# Designing a minibinder for a NUDIX domain-containing protein

The target is a NUDIX domain-containing protein from Rhodobacterales.

Target sequence: MSGFDGDVPERFTGAKVALLNGGRLISIQRDDRADIPWPAAWDLPGGGREGNETPEQCALRETQEELGLNIPEEALIWRRAFVSTTDPEAAGWFFVARISPDHVGRIRLGNEGQRWRQMEIAQFLRLSDAVPYLQQRLRVYLDDADDQDGRD

Starting binder sequence: MKPIFAKLPAKELHKQYLIFLKAIKEEEDVEKLKKLAAIIYVEAKGIQKHAVETGQERYTKEQMDFHNLLPLVHAKIKKVEKENAKRAGLIN

Folding the sequences together gives this model.
């Protein structure tokens, strides 16, 4: 499912971010609880909007809370609004950030989630226990990045 | 419980999606909603496993619609739980 047709609603429910270290990404395994969607699945950093924060602020706050990383806004190299998974009249934002091996070395898992892994992007895309809508949104980024190569 | 939706044709999966979507919208009993969530999860996992087993690189629209029922039903459960707490006076 593609994103919005140019008129992105101001209201959004949350933001997710793919933190890329070259061809690898950082994934967090969700808690194994029956009262959340996709228990124990491999997820990406992010979560629900708090207060009046912007989508960027939401993604960066969740990254700090979940992984202990303080990523500057200029690390966000791509953004796209999608239809929210919990409210069809709101946006859910998806970001891509470029990080470094030094960032990876500073990860400290927060209180939510069981564990984290650095894995190949292709591996995440073919996992049978990753959050499916995030696999789809990441493919949208990858398709968009390929188109921007300027190839004739 | 064994998943049975994984091999459905797209049109049949869409019919199931519409049935479950309507059930989520109309149901106000938390325990029934939790049962719906459990069924949705089992079926969504079956769809996900089948896609991997058959080498499917991208989910179809119908598969994604069905997967996305899962966050939707959990959001509905939270909404109903808050409404029940207000009626019971637990918030006042």
């Amino acid at each position: 499912m593609s994103g919005f047709d140019g008129d992105v609603p101001e209201r959004f429910t949350g933001a997710k971010v793919a933190l890329l270290n070259g061809g690898r990404l950082i994934s967090i395994q969700r808690d194994d609880r029956a009262d959340i969607p996709w228990p124990a699945a491999w997820d990406l950093p992010g979560g629900g909007r708090e207060g009046n924060e912007t989508p960027e602020q939401c993604a960066l706050r969740e990254t700090q809370e979940e992984l202990g990383l303080n990523i500057p806004e200029e690390a966000l190299i791509w953004r796209r609004a999608f239809v929210s998974t919990t409210d069809p009249e709101a946006a859910g934002w998806f970001f891509v950030a470029r990080i470094s091996p030094d960032h990876v070395g500073r990860i400290r898992l927060g209180n939510e989630g069981q564990r984290w892994r650095q894995m190949e992007i292709a591996q995440f895309l073919r996992l049978s226990d990753a959050v499916p809508y995030l696999q789809q949104r990441l493919r949208v980024y990858l398709d968009d990045a390929d188109d921007q190569d300027g190839r004739d | 419980m064994k998943p049975i939706f994984a091999k459905l044709p797209a049109k049949e999966l869409h019919k199931q999606y519409l049935i479950f979507l309507k059930a989520i919208k109309e149901e106000e009993d938390v325990e029934k909603l939790k049962k719906l969530a459990a069924i949705i999860y089992v079926e969504a996992k079956g769809i996900q496993k089948h896609a991997v087993e058959t080498g499917q690189e991208r989910y179809t629209k119908e598969q994604m619609d069905f997967h996305n029922l899962l966050p939707l039903v959990h959001a509905k459960i939270k909404k109903v739980e808050k409404e029940n707490a207000k009626r019971a006076g637990l918030i006042n």

All structures and binding effects here are computed, not measured, and may be mistaken.

1. What happens with lysine in place of binder Tyr41 and proline in place of Gln48? The tyrosine rests on target Trp38 and Pro39; the glutamine touches target Ser128 and hydrogen-bonds to the Ala130 backbone. Predicted affinity is far lower, with no reliable bound arrangement. Proline may disrupt the binder's second helix, though either change could be responsible.

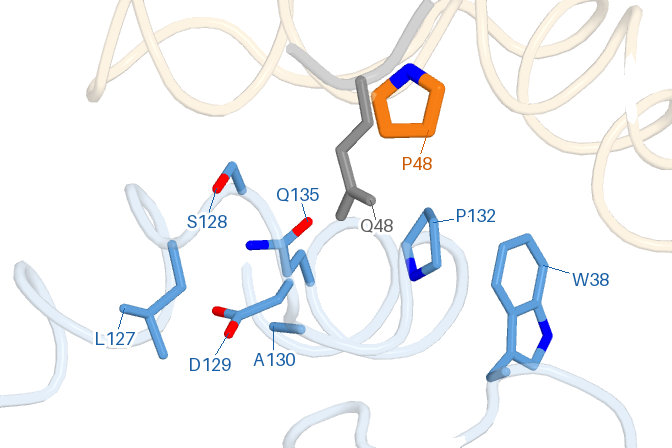
Proline in place of Gln48 near target Trp38, Ser128 and Ala130, with the old side chain gray, the new orange and target residues blue. The close-ups each come from a single predicted structure, whose polar contacts are dashed; only those that persist from model to model count as bonds in the text.

2. How does the binder fare with glutamate in place of Lys61 and glycine in place of Pro71? The lysine grazes target Met1, while the proline lies against target Pro37 and Thr85. It ranks far lower and cannot be placed confidently. Glycine may remove useful packing and loosen the third helix.

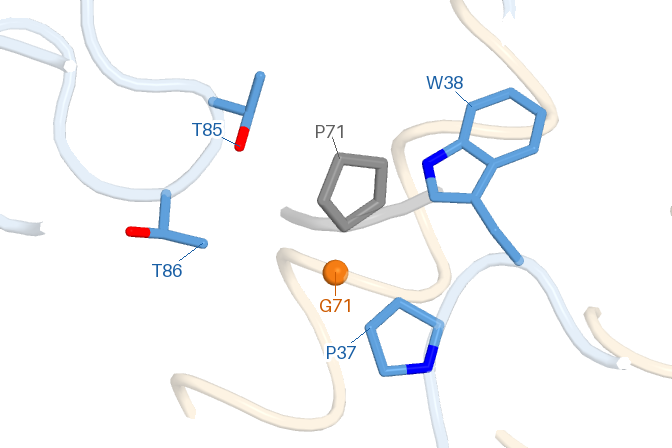
Glycine in place of Pro71, near target Pro37 and Thr85.

3. What about phenylalanine in place of binder Tyr59 and isoleucine in place of Leu70? The loop tyrosine meets target Pro132 and hydrogen-bonds to Gln135; the leucine covers target Pro37 and Trp38. The pair is computed to be unfavorable. Both replacements keep their packing, but phenylalanine loses the hydrogen bond. Although binder Gln48 now bonds to target Gln135, the second helix loses contact with target Trp38, a plausible cost.

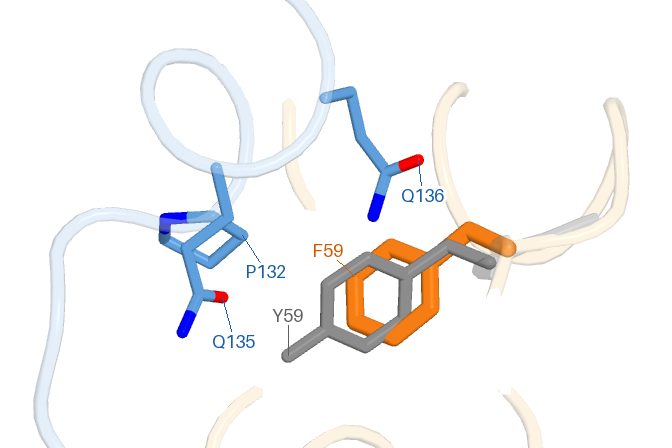
Phenylalanine in place of Tyr59, near target Pro132, Gln135 and Gln136.

4. What follows from phenylalanine in place of binder Leu72 and glycine in place of Ala75? Both original residues touch target Thr86. The changes are predicted to be very harmful. Phenylalanine keeps that contact, whereas glycine loses it and may destabilize the third helix.

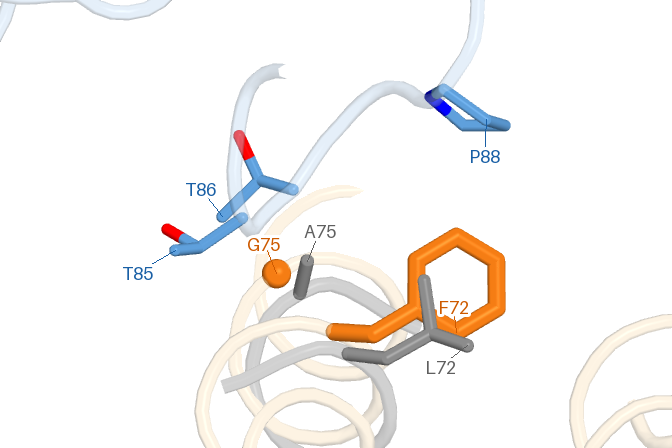
Phenylalanine in place of Leu72 and glycine in place of Ala75, near target Thr86.

5. Do arginine in place of binder Lys61 and valine in place of Asp65 matter? The lysine only brushes target Met1, and the aspartate has no consistent target partner. The design ranks far lower, with no dependable placement. The original contacts do not explain this.

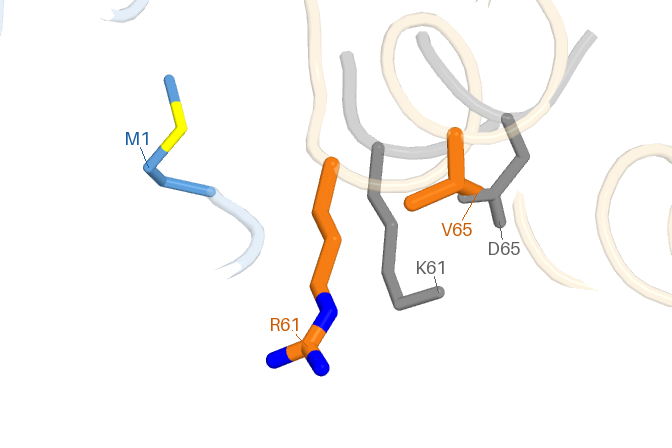
Arginine in place of Lys61 and valine in place of Asp65, with target Met1.

6. What comes of glutamate in place of both binder Val52 and Leu72? They touch target Ser128 and Thr86, respectively. Predicted affinity is much lower, and the complex is uncertain. Partly burying charges where nonpolar groups sat may be costly.

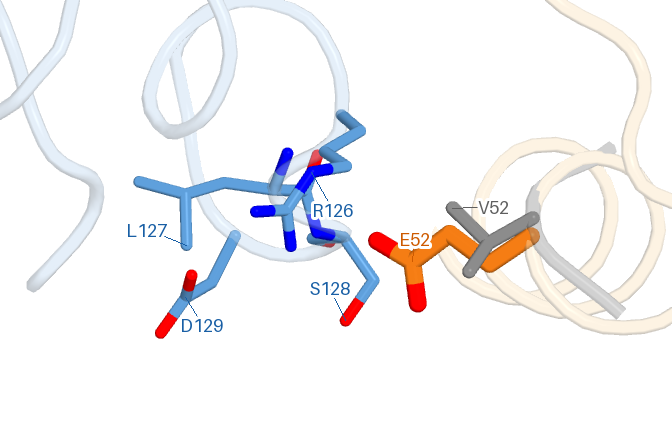
Glutamate in place of Val52, overlaid on the earlier pose near target Ser128 and Asp129.

7. How about histidine in place of binder Arg58 and leucine in place of Met64? The loop arginine forms a salt bridge with target Asp143 but lies against target Arg139; the methionine contacts target Pro132, Tyr133 and Gln136. This design ranks higher and replaces the start as the running best. Histidine hydrogen-bonds to target Gln136 and Asp143 while still touching Arg139, and leucine meets target Met1 and Gln136. Mostly neutral histidine probably relieves repulsion between positive charges, though this trial cannot divide the credit.

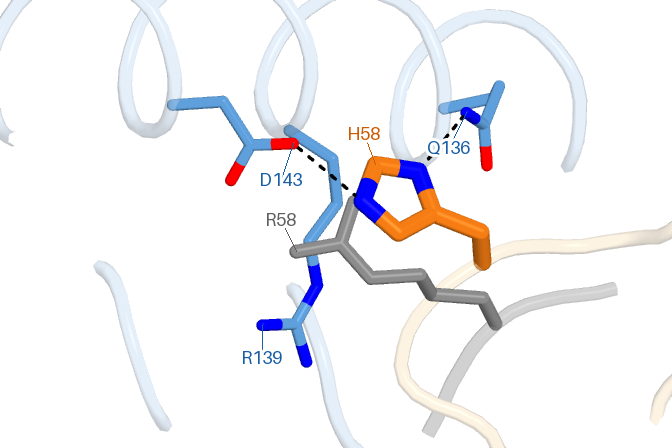
Histidine in place of Arg58, near target Gln136, Arg139 and Asp143.

8. What do isoleucine in place of binder Lys45 and phenylalanine in place of Leu64 do? The lysine touches target Trp38 and hydrogen-bonds to the Ser128 backbone; the leucine meets target Met1 and Gln136. They are computed to be strongly unfavorable. Isoleucine keeps the packing but cannot make that bond. Phenylalanine shifts to target Ser2 and Tyr133, and binder His58 loses target Gln136, perhaps because the bulkier ring disturbs the fit.

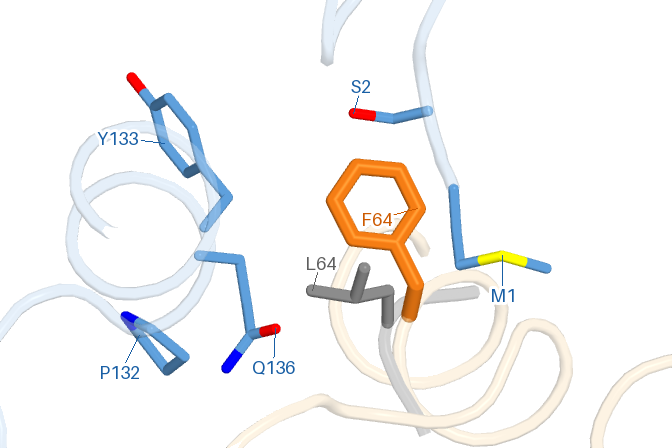
Phenylalanine in place of Leu64, near target Ser2, Tyr133 and Gln136.

9. What results from lysine in place of binder Tyr41 and arginine in place of Lys45? Both originals contact target Trp38, with the tyrosine also on target Pro39 and the lysine bonded to target Ser128. Predicted affinity is far lower. The new lysine retains only target Pro39, and the arginine merely skims the surface. Binder Ala44 also leaves target Trp38, suggesting that uncovering this ring is costly.

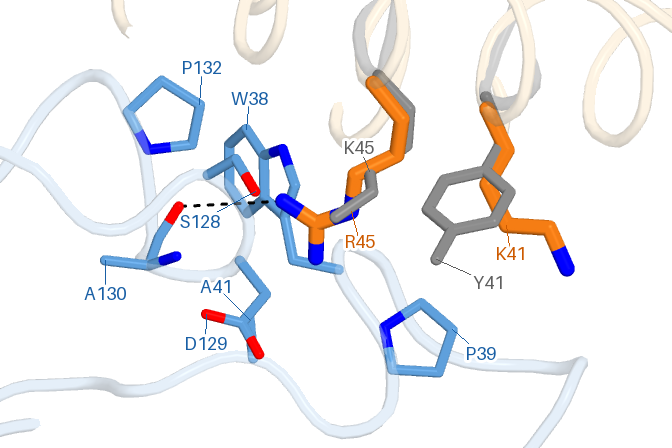
Arginine in place of Lys45 and lysine in place of Tyr41, near target Trp38, Pro39 and Ser128.

10. How does the binder respond to valine in place of Ala44 and alanine in place of Glu57? Ala44 sits against target Trp38, and the glutamate's backbone hydrogen-bonds to target Arg139. The pair is predicted to be very harmful, leaving no trustworthy complex. Alanine could still offer that backbone bond, so crowding by valine is one possibility, and loss of the negative charge another.

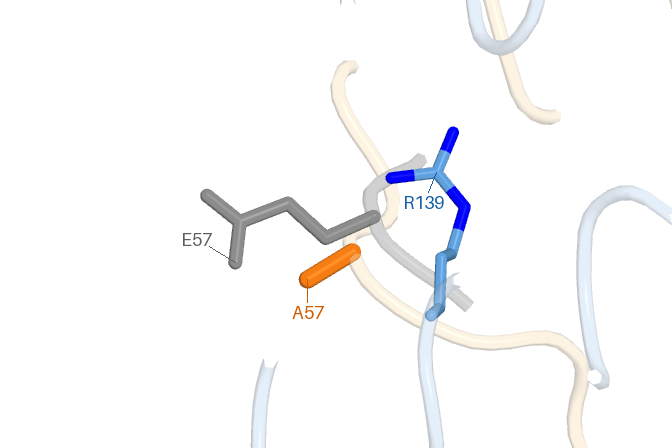
Alanine in place of Glu57, near target Arg139.

11. What about serine in place of binder Leu72 and arginine in place of His74? The leucine touches target Thr86; the histidine lies along target Asp35, Ile36 and Pro37, bonding to the Asp35 backbone. The variant ranks much lower, and its position is unresolved. It may lose close packing along the third helix.

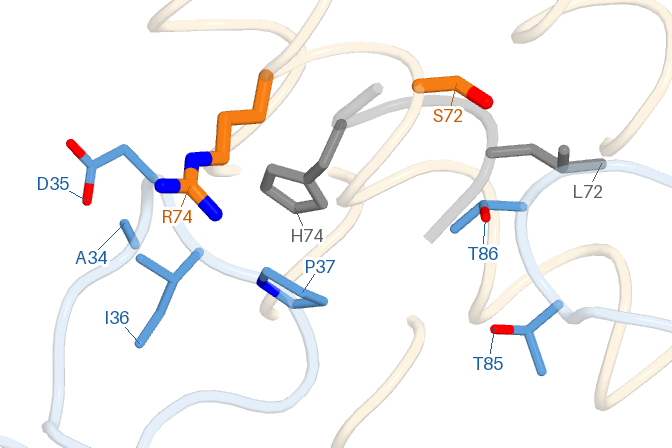
Arginine in place of His74 and serine in place of Leu72, near target Asp35 and Thr86.

12. What happens with valine in place of binder Ala44 and leucine in place of Gln48? The alanine meets target Trp38; the glutamine touches target Ser128 and Pro132 and hydrogen-bonds to Gln135 and the Ala130 backbone. The result is computed to be highly unfavorable, without a reliable arrangement. Leucine cannot supply those bonds, and valine may crowd the tryptophan.

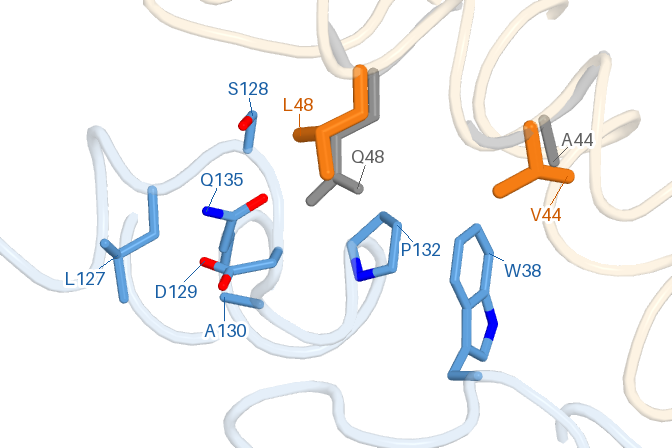
Leucine in place of Gln48 and valine in place of Ala44, overlaid on the earlier pose near target Trp38, Ala130 and Gln135.

13. What follows from tyrosine in place of binder His67 and histidine in place of Leu70? Both originals touch target Trp38, the first also reaching target Pro132 and the second Pro37. Predicted affinity is higher, and both changes join the running best. The packing persists, while binder His70 and Tyr41 gain hydrogen bonds to the backbones of target Trp38 and Pro39, respectively. Adding bonds without sacrificing packing may explain the pair's advantage.

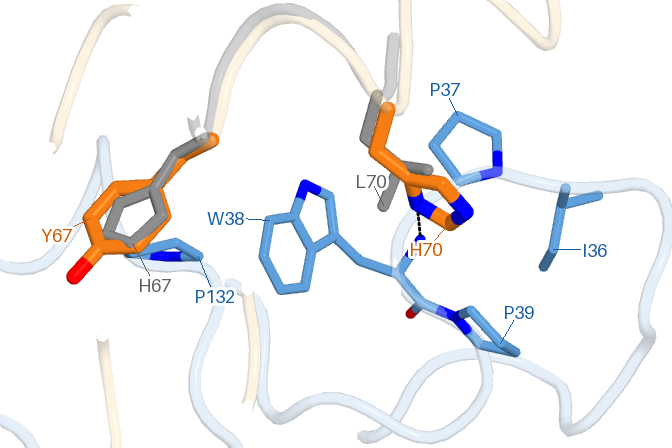
Histidine in place of Leu70 and tyrosine in place of His67, near target Pro37, Trp38 and Pro132.

14. How do lysine in place of binder Tyr41 and phenylalanine in place of His74 fare? The tyrosine covers target Trp38 and Pro39, bonding to the latter's backbone; the histidine lines target Asp35 through Pro37. Together they rank far lower. Phenylalanine preserves its site's contacts, but lysine loses the bond, and both it and binder Tyr67 lose target Trp38, the likelier source of harm.

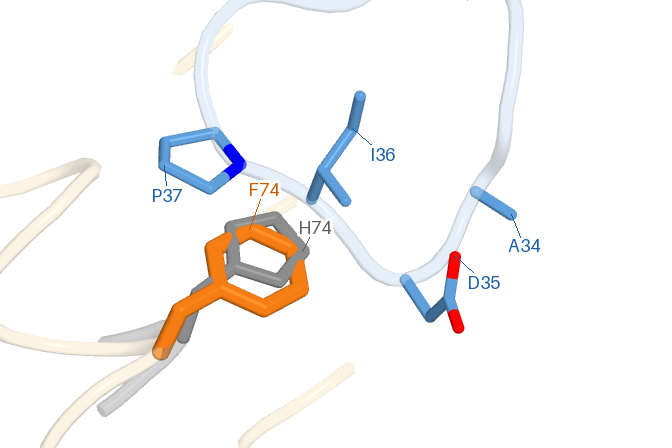
Phenylalanine in place of His74, near target Asp35, Ile36 and Pro37.

15. What comes of arginine in place of both binder Tyr41 and His58? The tyrosine holds target Trp38 and Pro39; the histidine bonds to target Gln136 and Asp143. This is predicted to be harmful. The arginines form salt bridges with target Asp32 and Asp143, respectively, apparently too little to offset lost contacts with target Trp38 and Gln136 and renewed repulsion from Arg139.

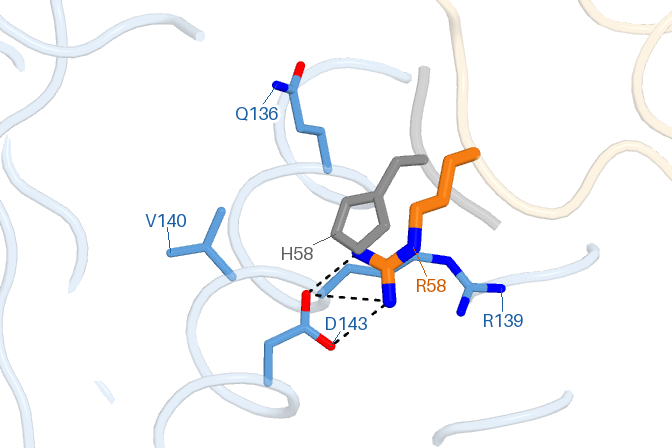
Arginine in place of His58, near target Gln136, Arg139 and Asp143.

16. What do leucine in place of binder His58 and methionine in place of His74 do? The first histidine bonds to target Gln136 and Asp143 and touches Arg139; the second lines target Asp35 through Pro37. Predicted affinity is lower. Both replacements preserve the packing, but leucine forfeits the hydrogen bonds and binder His70 stops resting on target Trp38. Avoiding a positive charge at position 58 may therefore be only part of the story.

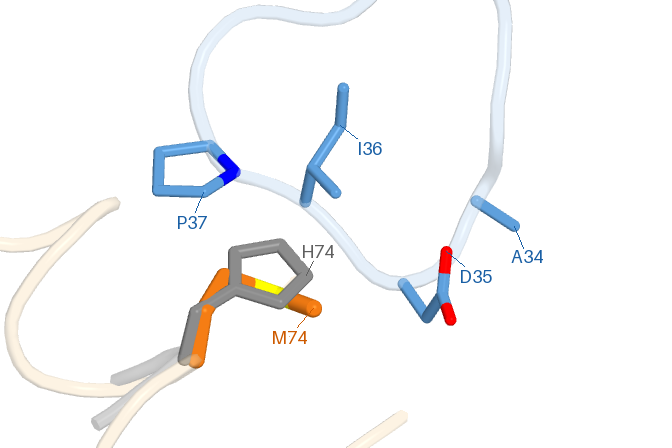
Methionine in place of His74, near target Asp35, Ile36 and Pro37.

The overall best comes from trial 13. It carries His58, Leu64, Tyr67 and His70, ranks far higher than the start and has a confidently predicted interface.

Final binder sequence: MKPIFAKLPAKELHKQYLIFLKAIKEEEDVEKLKKLAAIIYVEAKGIQKHAVETGQEHYTKEQLDFYNLHPLVHAKIKKVEKENAKRAGLIN

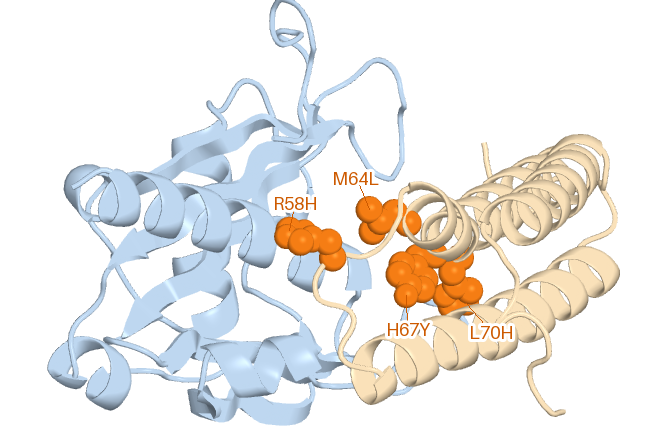
The final complex, with the target pale blue, the binder pale orange and side chains that differ from the start as orange spheres.

The predictions favor a binder that surrounds target Trp38 and its neighboring prolines. The binder does this with aromatic Tyr41 and Tyr67, small Ala44, long Lys45 and hydrogen-bonding His70, while its Pro71 and His74 extend the packing along that loop.

Across target Ser128 to Asp143, they favor packing combined with hydrogen bonds: an amide at binder position 48, tyrosine at 59 and histidine at 58, supported by modest nonpolar side chains at 52 and 64.

They disfavor lysine or arginine at binder position 41, arginine facing target Arg139, nonpolar replacements for hydrogen-bonding side chains, glutamate at nonpolar contacts, and new glycine or proline within the helices. Because the changes come in pairs, each single-position preference remains an inference.